User: Which surface does this nanobody cover on its target, a bacterial DUF2007 domain-containing protein?

Target: MDEKLVTISTHGTIMDAEIEKSLLESEGIEGFIRNLFANALYPGLLGEVELQVREEDVEKALVALGR

Starting nanobody: QVQLQESGGGLVQAGGSLRLSCAASGNISSILRIGWYRQAPGKERELVASIWRSGLKLYADSVKGRFTISRDNAKNTVYLQMNSLKPEDTAVYYCAALVLYSIGGRLYVRGDFNYWGQGTQVTVSS

Modelled complex:
């Protein structure tokens, strides 16, 4: 089964992404963090920390985030 | 990649009704949400009503009980039935779509609506 992940937000640090991921999980939605540059020590400069959800969860996630 | 065509605007007296249509074409399978926005002169654009792919409907407080959003999937068309119209409903009404993007095999959604129709004028006279 090929599940597709959808990036719903980007963050300057892993910490900010984890905060939003925790919000999703409190609503029963699994979040996944993709860190393109593994830049926890250099937040914001080197790129994007992406928060992702399964395609089937995109609507629920956006509603949960007030978006 | 998604085209939206509004219709149904016009001039109506207070207390009257209008039905707006938003016909979607192109890559319609990528549409997650269709919304109706309005903008009166000198005011910011505001979301009036929206319908998610799932059928979940949302309304602005100012129109609850008076406006109804609905969808005909066979025609790829979203409707806004506007009843009990008031002069303050006067605005240009825009249909907008939130879509799922694919870039390099990766899927994204942006937080705001990405495709807009041309707008249709609704004028409610006293």
């Amino acid at each position: 089964m090929d599940e597709k992940l959808v990036t719903i937000s980007t963050h300057g640090t892993i910490m900010d992404a984890e905060i939003e991921k925790s919000l999703l999980e409190s609503e029963g939605i699994e979040g996944f963090i993709r860190n393109l540059f593994a830049n926890a020590l250099y937040p914001g400069l080197l790129g994007e920390v992406e928060l992702q959800v399964r395609e089937e969860d995109v609507e629920k996630a956006l509603v949960a985030l007030g978006r | 990649q998604v085209q939206l065509q509004e219709s149904g605007g016009g001039l109506v007296q207070a207390g009257g009704s209008l039905r707006l249509s938003c016909a979607a074409s192109g890559n319609i399978s990528s549409i997650l949400r269709i919304g109706w926005y309005r903008q009166a002169p000198g005011k910011e654009r505001e979301l009036v009503a929206s319908i998610w792919r799932s059928g979940l409907k949302l309304y602005a407080d100012s129109v609850k009980g008076r406006f109804t959003i609905s969808r005909d999937n066979a025609k790829n068309t979203v409707y806004l039935q506007m009843n009990s119209l008031k002069p303050e409903d006067t605005a240009v009404y825009y249909c907008a779509a939130l879509v799922l993007y694919s870039i390099g095999g990766r899927l994204y959604v942006r937080g705001d609506f990405n495709y807009w129709g041309q707008g249709t004028q609704v004028t409610v006279s006293s």

Model: It covers a strand edge and a neighbouring helix. In the binder's CDR3, L107 and V109 form backbone hydrogen bonds with target T7. In CDR2, W52 rests against the target's helical E59, L62 and V63. Numbering is sequential along each chain, with no antibody scheme. Every structure and outcome here is a computed prediction, untested by experiment. Each step makes swaps in the incumbent, the best binder so far, and is compared with it.

User: True or false: R33I, L98D, R106N and Y108W together would boost affinity.

Model: False; predicted affinity falls sharply. Binder R106 starts with a salt bridge to target E50, and Y108 lies against target T7, while R33 and L98 only graze the target. The variant cannot be placed reliably, so no single swap can be blamed.

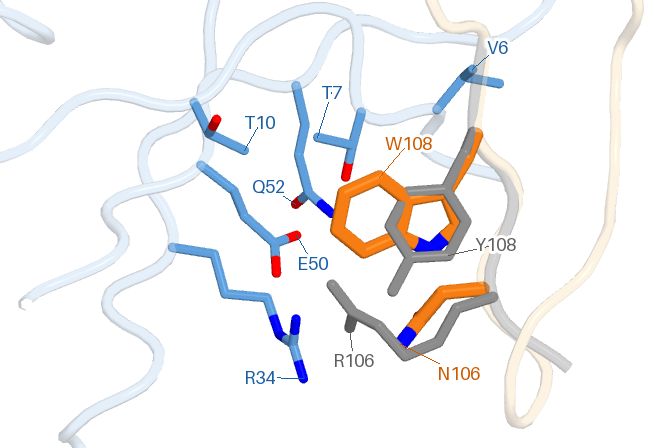
Y108W and R106N near target T7, R34 and E50, with old side chains gray, new ones orange and target residues blue. The close-ups each come from a single predicted structure, whose polar contacts are dashed; the text follows the consensus of the predictions, so the two can differ.

User: Is it true that Y108F with G111E would leave binding unaffected?

Model: No, binding is predicted to rise, and both CDR3 swaps enter the incumbent. F108 keeps the contact with target T7, so the hydroxyl seems dispensable. E111 settles against target R67, which glycine hardly reaches. An acid suits that positive neighbour, though either swap could supply the gain.

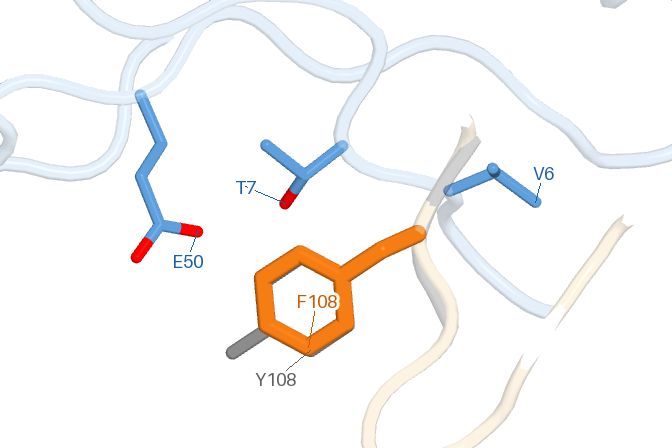
Y108F beside target V6, T7 and E50.

User: Could L32M, R33K, R106N and E111F cost the binder some grip?

Model: Yes, the modelled grip loosens greatly. In CDR1, M32 gains contact with target V58, and K33 keeps arginine's hydrogen bond to the backbone of target R67. However, N106 loses the salt bridge to target E50, and F111 meets target R67 without a complementary charge. Either loss may contribute.

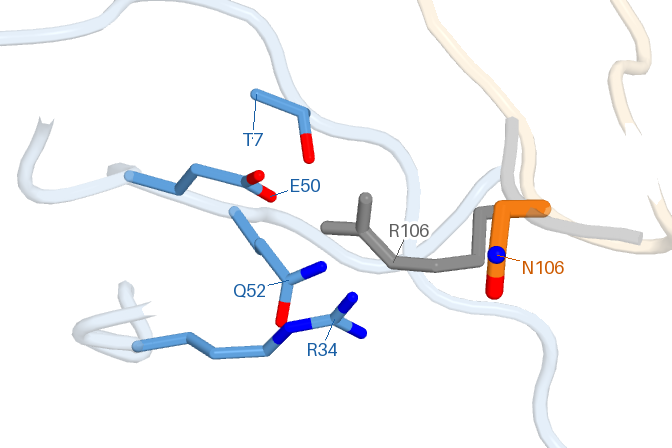
R106N among target T7, R34, E50 and Q52.

User: Could W52L, L107M, R110W and E111Q give a tighter hold?

Model: No, a far looser hold is predicted. L52 loses tryptophan's contacts with target L62 and V63, M107 loses target K4, and Q111 only skims target R67. A new backbone hydrogen bond from W110 to that arginine apparently cannot make up for the thinner packing.

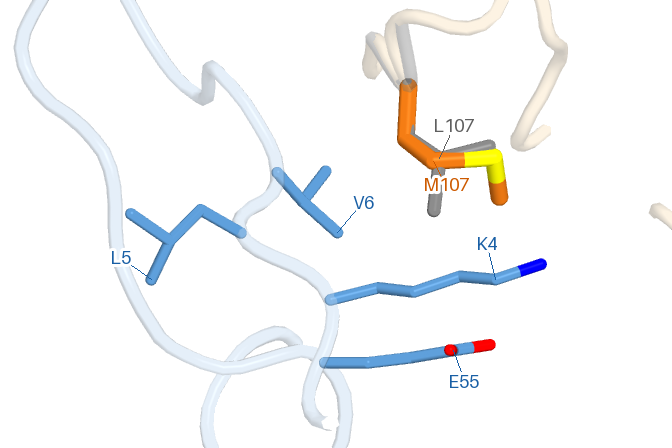
L107M beside target K4, V6 and E55.

User: Does binding get worse or better with S54Y?

Model: Worse, the prediction says. This CDR2 serine hydrogen-bonds to target E59, whereas tyrosine finds no lasting partner. Both carry a hydroxyl, but the long ring probably holds it in the wrong place.

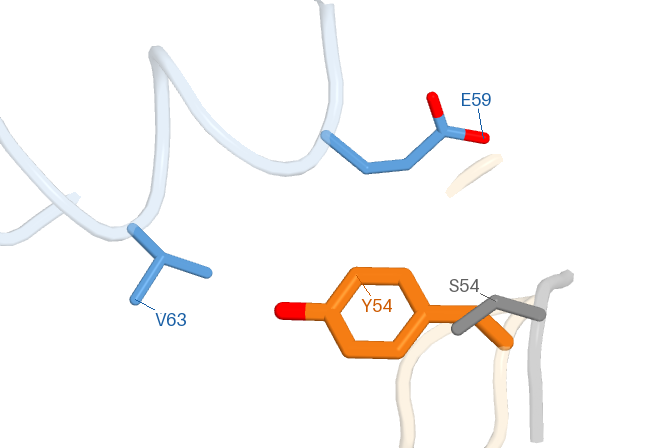
S54Y near target E59 and V63.

User: Can you tell me whether combining R106Q, L107F, V109L and R110E improves or worsens binding?

Model: It worsens predicted binding severely, leaving no dependable bound arrangement. The swaps remove the charge that pairs with target E50 and enlarge both residues whose backbones bind target T7; binder R110 has only a glancing contact to lose. Disturbed strand pairing is one possible cause.

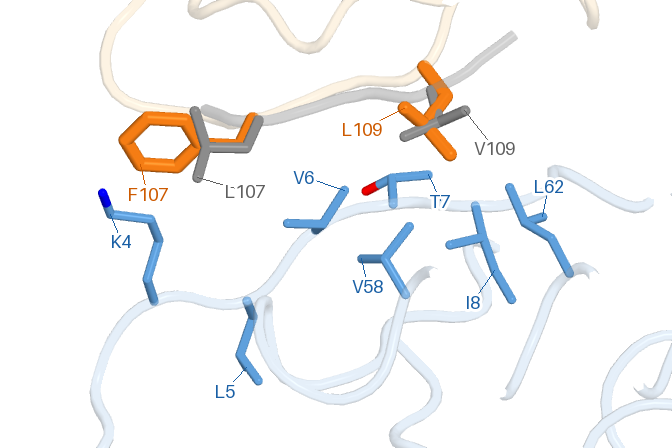
L107F and V109L near target K4, V6, T7 and L62.

User: True or false: W52H with E111Q would boost affinity.

Model: False; computed affinity drops a long way. H52 still meets target E59 and V63 but loses L62, and Q111 retains little contact with target R67. Binder R53 gains a salt bridge to target E59, while binder L100 leaves target E55. The smaller, more polar ring probably covers the helix poorly, though its effect is not isolated.

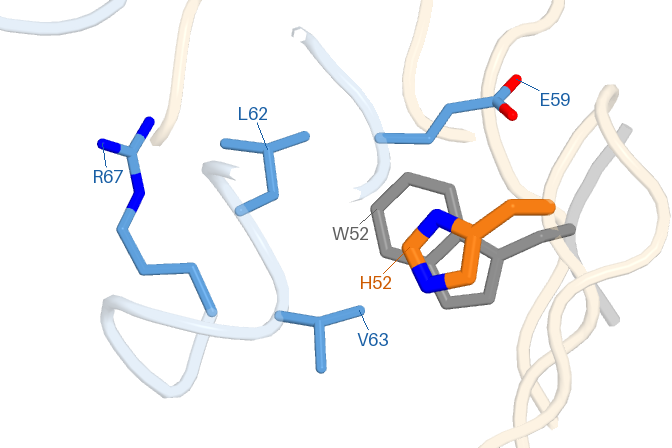
W52H beside target E59, L62 and V63.

User: Is it true that L98F with L107Y would leave binding unaffected?

Model: Yes, essentially unaffected in the model, so the incumbent stays. Y107 preserves leucine's contacts with target K4, V6 and T7, suggesting room for a ring. F98 presses more fully on target L62. Packing elsewhere is both gained and lost, and the added contacts bring no evident benefit.

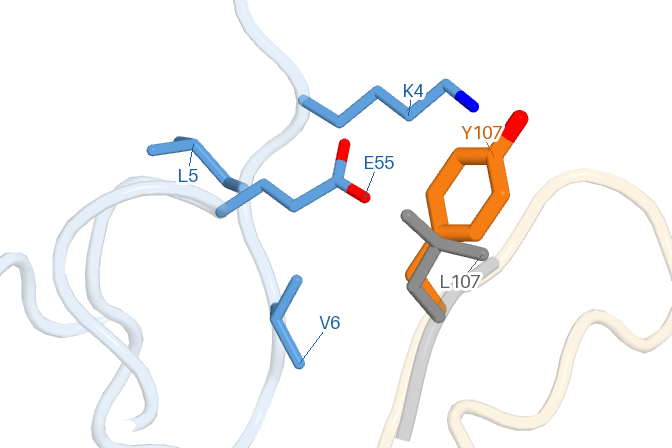
L107Y beside target K4, V6 and E55.

User: Could R106E with E111D cost some grip?

Model: No, the expected grip stays as before, and neither swap is kept. Binder R106 pairs with target E50 but sits near the like charge of target R34. E106 bridges to that arginine instead, so this mixed patch seems to offer either charge a partner. D111 forms a salt bridge with target R67.

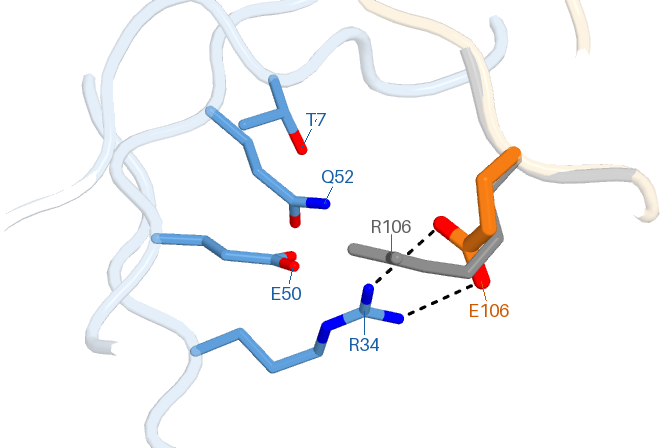
R106E among target T7, R34, E50 and Q52.

User: Could S54Y, R106Q, F108L and R110F give a tighter hold?

Model: No, the predicted hold is much looser, and the binder's placement becomes uncertain. S54Y is already unfavourable alone. Here the binder also gives up the charge facing target E50 and the ring against target T7, which may compound the damage.

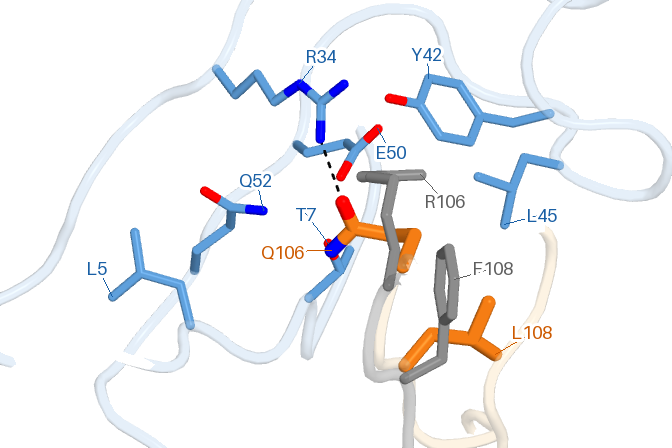
R106Q and F108L with target T7, R34 and E50.

User: Does binding get worse or better with R106Y?

Model: Better, by prediction, and Y106 joins the incumbent. It replaces the salt bridge with hydrogen bonds to target T7 and E50, and lies against that glutamate. A neutral ring with a hydroxyl plausibly satisfies this polar patch while escaping repulsion from target R34.

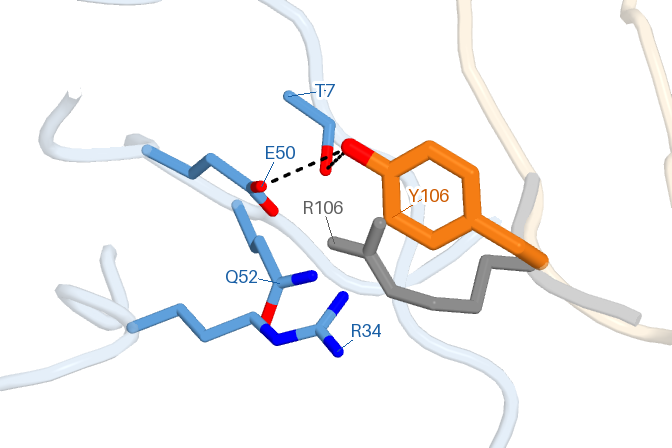
R106Y among target T7, R34, E50 and Q52.

User: Does the set R53K, Y101H, I103T and F113L improve or worsen binding?

Model: It improves modelled binding, and all four swaps carry forward. K53 just brushes target E59, and the three CDR3 positions have no persistent target contact before or after. Nearby, binder S54 adds a backbone hydrogen bond to target E59, and binder L56 meets target V63. CDR2 may sit better, but the contacts do not reveal which swap is responsible.

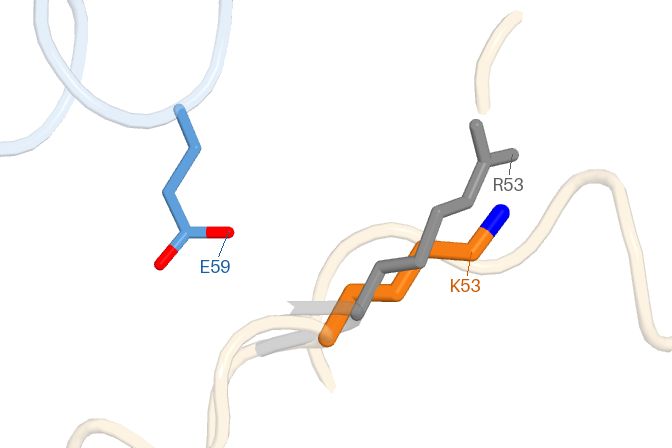
R53K near target E59.

User: True or false: L32K, L100Q, Y106R and L107H would boost affinity.

Model: False; expected affinity plunges, and no trustworthy complex emerges. Binder L100 and L107 both cover target V6, so polar replacements plausibly suit that hydrophobic spot poorly. Y106R also undoes a favourable swap, and L32K puts a charge near target V58.

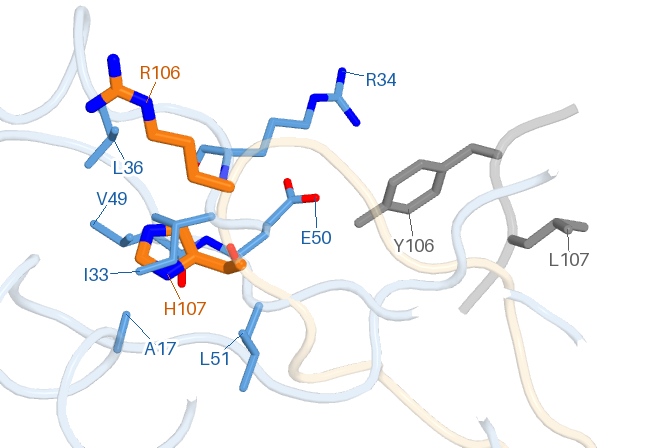
L107H and Y106R, with the variant laid onto the incumbent's pose, near target I33, R34 and E50.

User: Is it true that L32F, L56Q, L107I and F108W would leave binding unaffected?

Model: No, predicted binding drops steeply. F32 gains packing against target V58 and E59, and I107 keeps leucine's contacts. But Q56 largely lets go of target V63, W108 only grazes target T7, and binder R33 loses its bond to target R67. Those losses may outweigh the gains; a larger ring need not pack better.

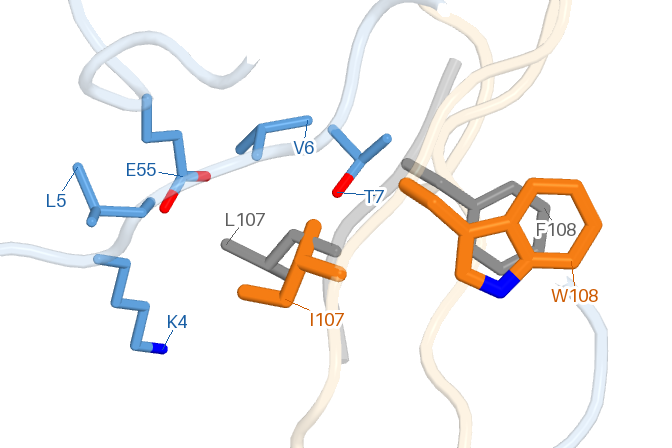
L107I and F108W along target K4, V6 and T7.

User: Could W52K, L107W, F108I and V109H cost some grip?

Model: Yes, the computed grip loosens drastically. The swaps take the aromatic ring off the target helix and alter three consecutive residues along target T7. Both parts of the interface may suffer, but the modelled complex is too uncertain to show new contacts.

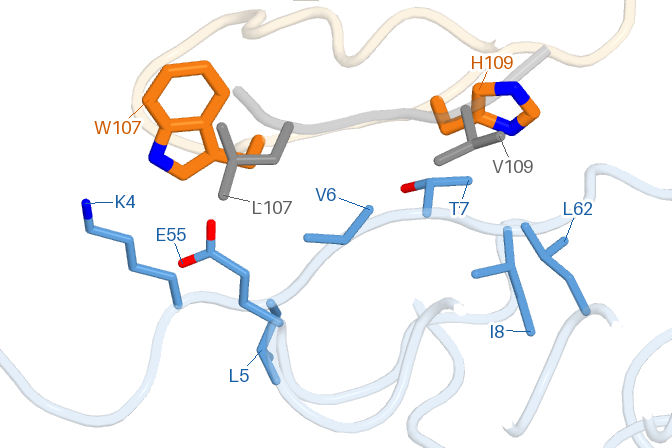
L107W and V109H near target K4, V6, T7 and L62.

User: Could R110N give a tighter hold?

Model: No, the predicted hold stays similar, and the incumbent keeps R110. Neither side chain engages the target steadily, which probably explains the indifference, even though both neighbours in CDR3 make contacts.

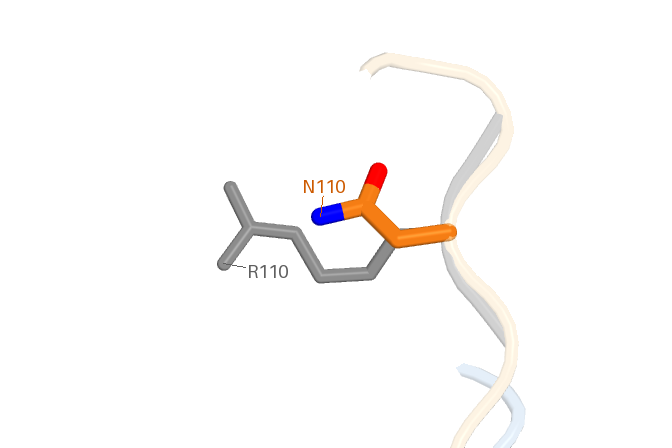
R110N, with no target residue close enough to draw.

User: Does binding get worse or better with L32V, W52R, Y106G and L107V?

Model: Much worse, in the model. V32 touches the target helix only lightly, and V107 retains the strand contacts. R52 bonds to the backbone of target R67, but loses target L62, while binder R33 loses its own bond to that backbone. G106 gives up tyrosine's bonds to target T7 and E50. Losing both aromatics probably outweighs new contacts from binder G105 and V109.

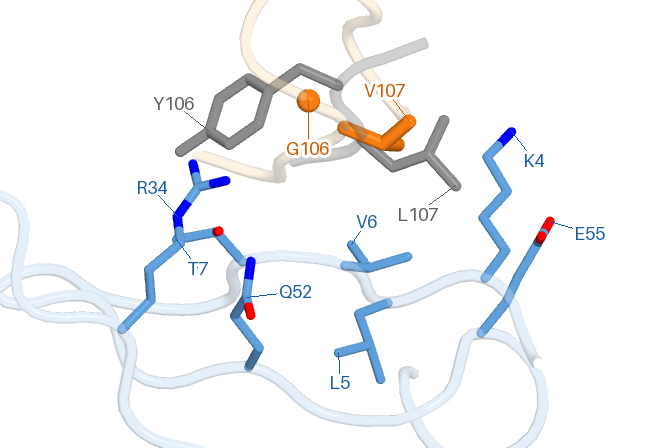
L107V and Y106G near target K4, V6, T7 and R34.

User: Can you tell me whether V109N improves or worsens binding?

Model: It worsens predicted binding greatly, with no credible docked position. Valine bonds to target T7 through its backbone, which asparagine could also do in principle, so the side chain evidently matters. Branched, hydrophobic valine favours a strand shape and may suit nearby target V58 and L62, whereas asparagine offers neither advantage.

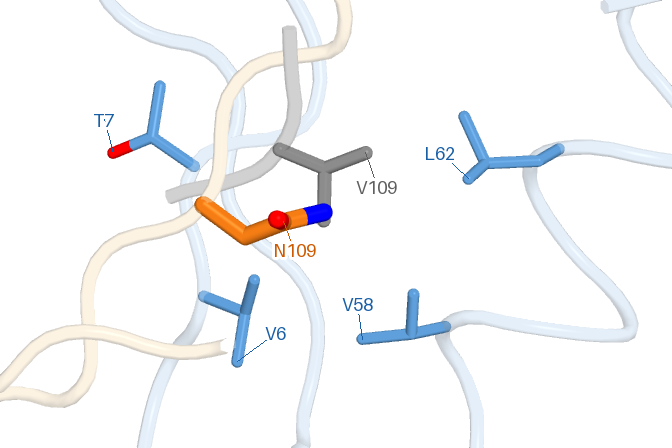
V109N near target V6, T7, V58 and L62.

User: True or false: S54D, L56M, F108R and V109I would boost affinity.

Model: False; modelled affinity falls heavily, and the binding geometry is unresolved. D54 may repel target E59, serine's partner, and R108 replaces the ring against target T7 with a charge. The milder L56M and V109I cannot be judged separately.

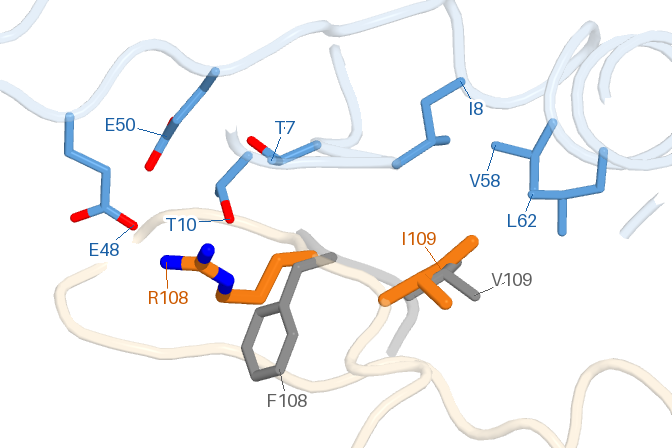
V109I and F108R near target T7, I8, E50 and L62.

User: Which design comes out best, and what does this target want from a binder?

Model: The best carries R53K, Y101H, I103T, R106Y, Y108F, G111E and F113L. It is predicted to bind far better than the start, with a confidently modelled interface.

Final nanobody: QVQLQESGGGLVQAGGSLRLSCAASGNISSILRIGWYRQAPGKERELVASIWKSGLKLYADSVKGRFTISRDNAKNTVYLQMNSLKPEDTAVYYCAALVLHSTGGYLFVREDLNYWGQGTQVTVSS

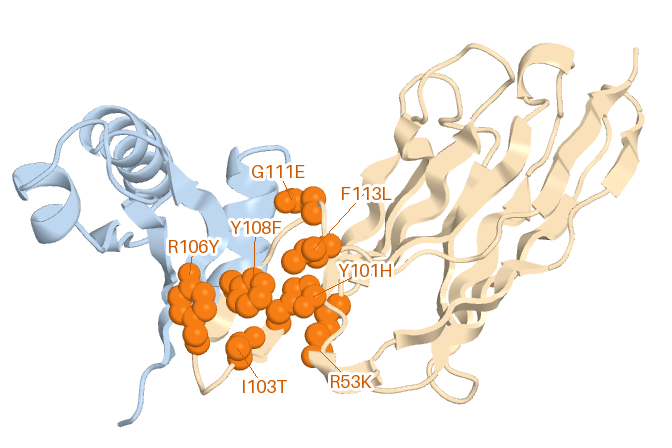
The whole final complex, with the target pale blue, the binder pale orange and side chains that differ from the start as orange spheres.

The predictions favour a CDR3 that pairs with target T7 through the backbones of binder positions 107 and 109. They favour valine at 109, leucine at 107 (tyrosine also appears tolerated), and phenylalanine between them, with binder L100 covering target V6 and E55. At binder position 106, tyrosine suits the patch around target R34 and E50 better than either charge tried.

On the helix side, they favour binder W52 spanning target E59, L62 and V63, a small hydrogen-bonding S54 and a hydrophobic L56. Target R67 takes a salt bridge from an acid at binder position 111 and a hydrogen bond to its backbone from binder R33.

The clearest swaps to avoid are V109N and S54Y, each unfavourable alone. Every variant replacing W52 also fares far worse, though always alongside other swaps. Position 110 tolerates asparagine, but residues with little direct contact can still matter, so the predictions favour keeping K53, H101, T103 and L113 as a group.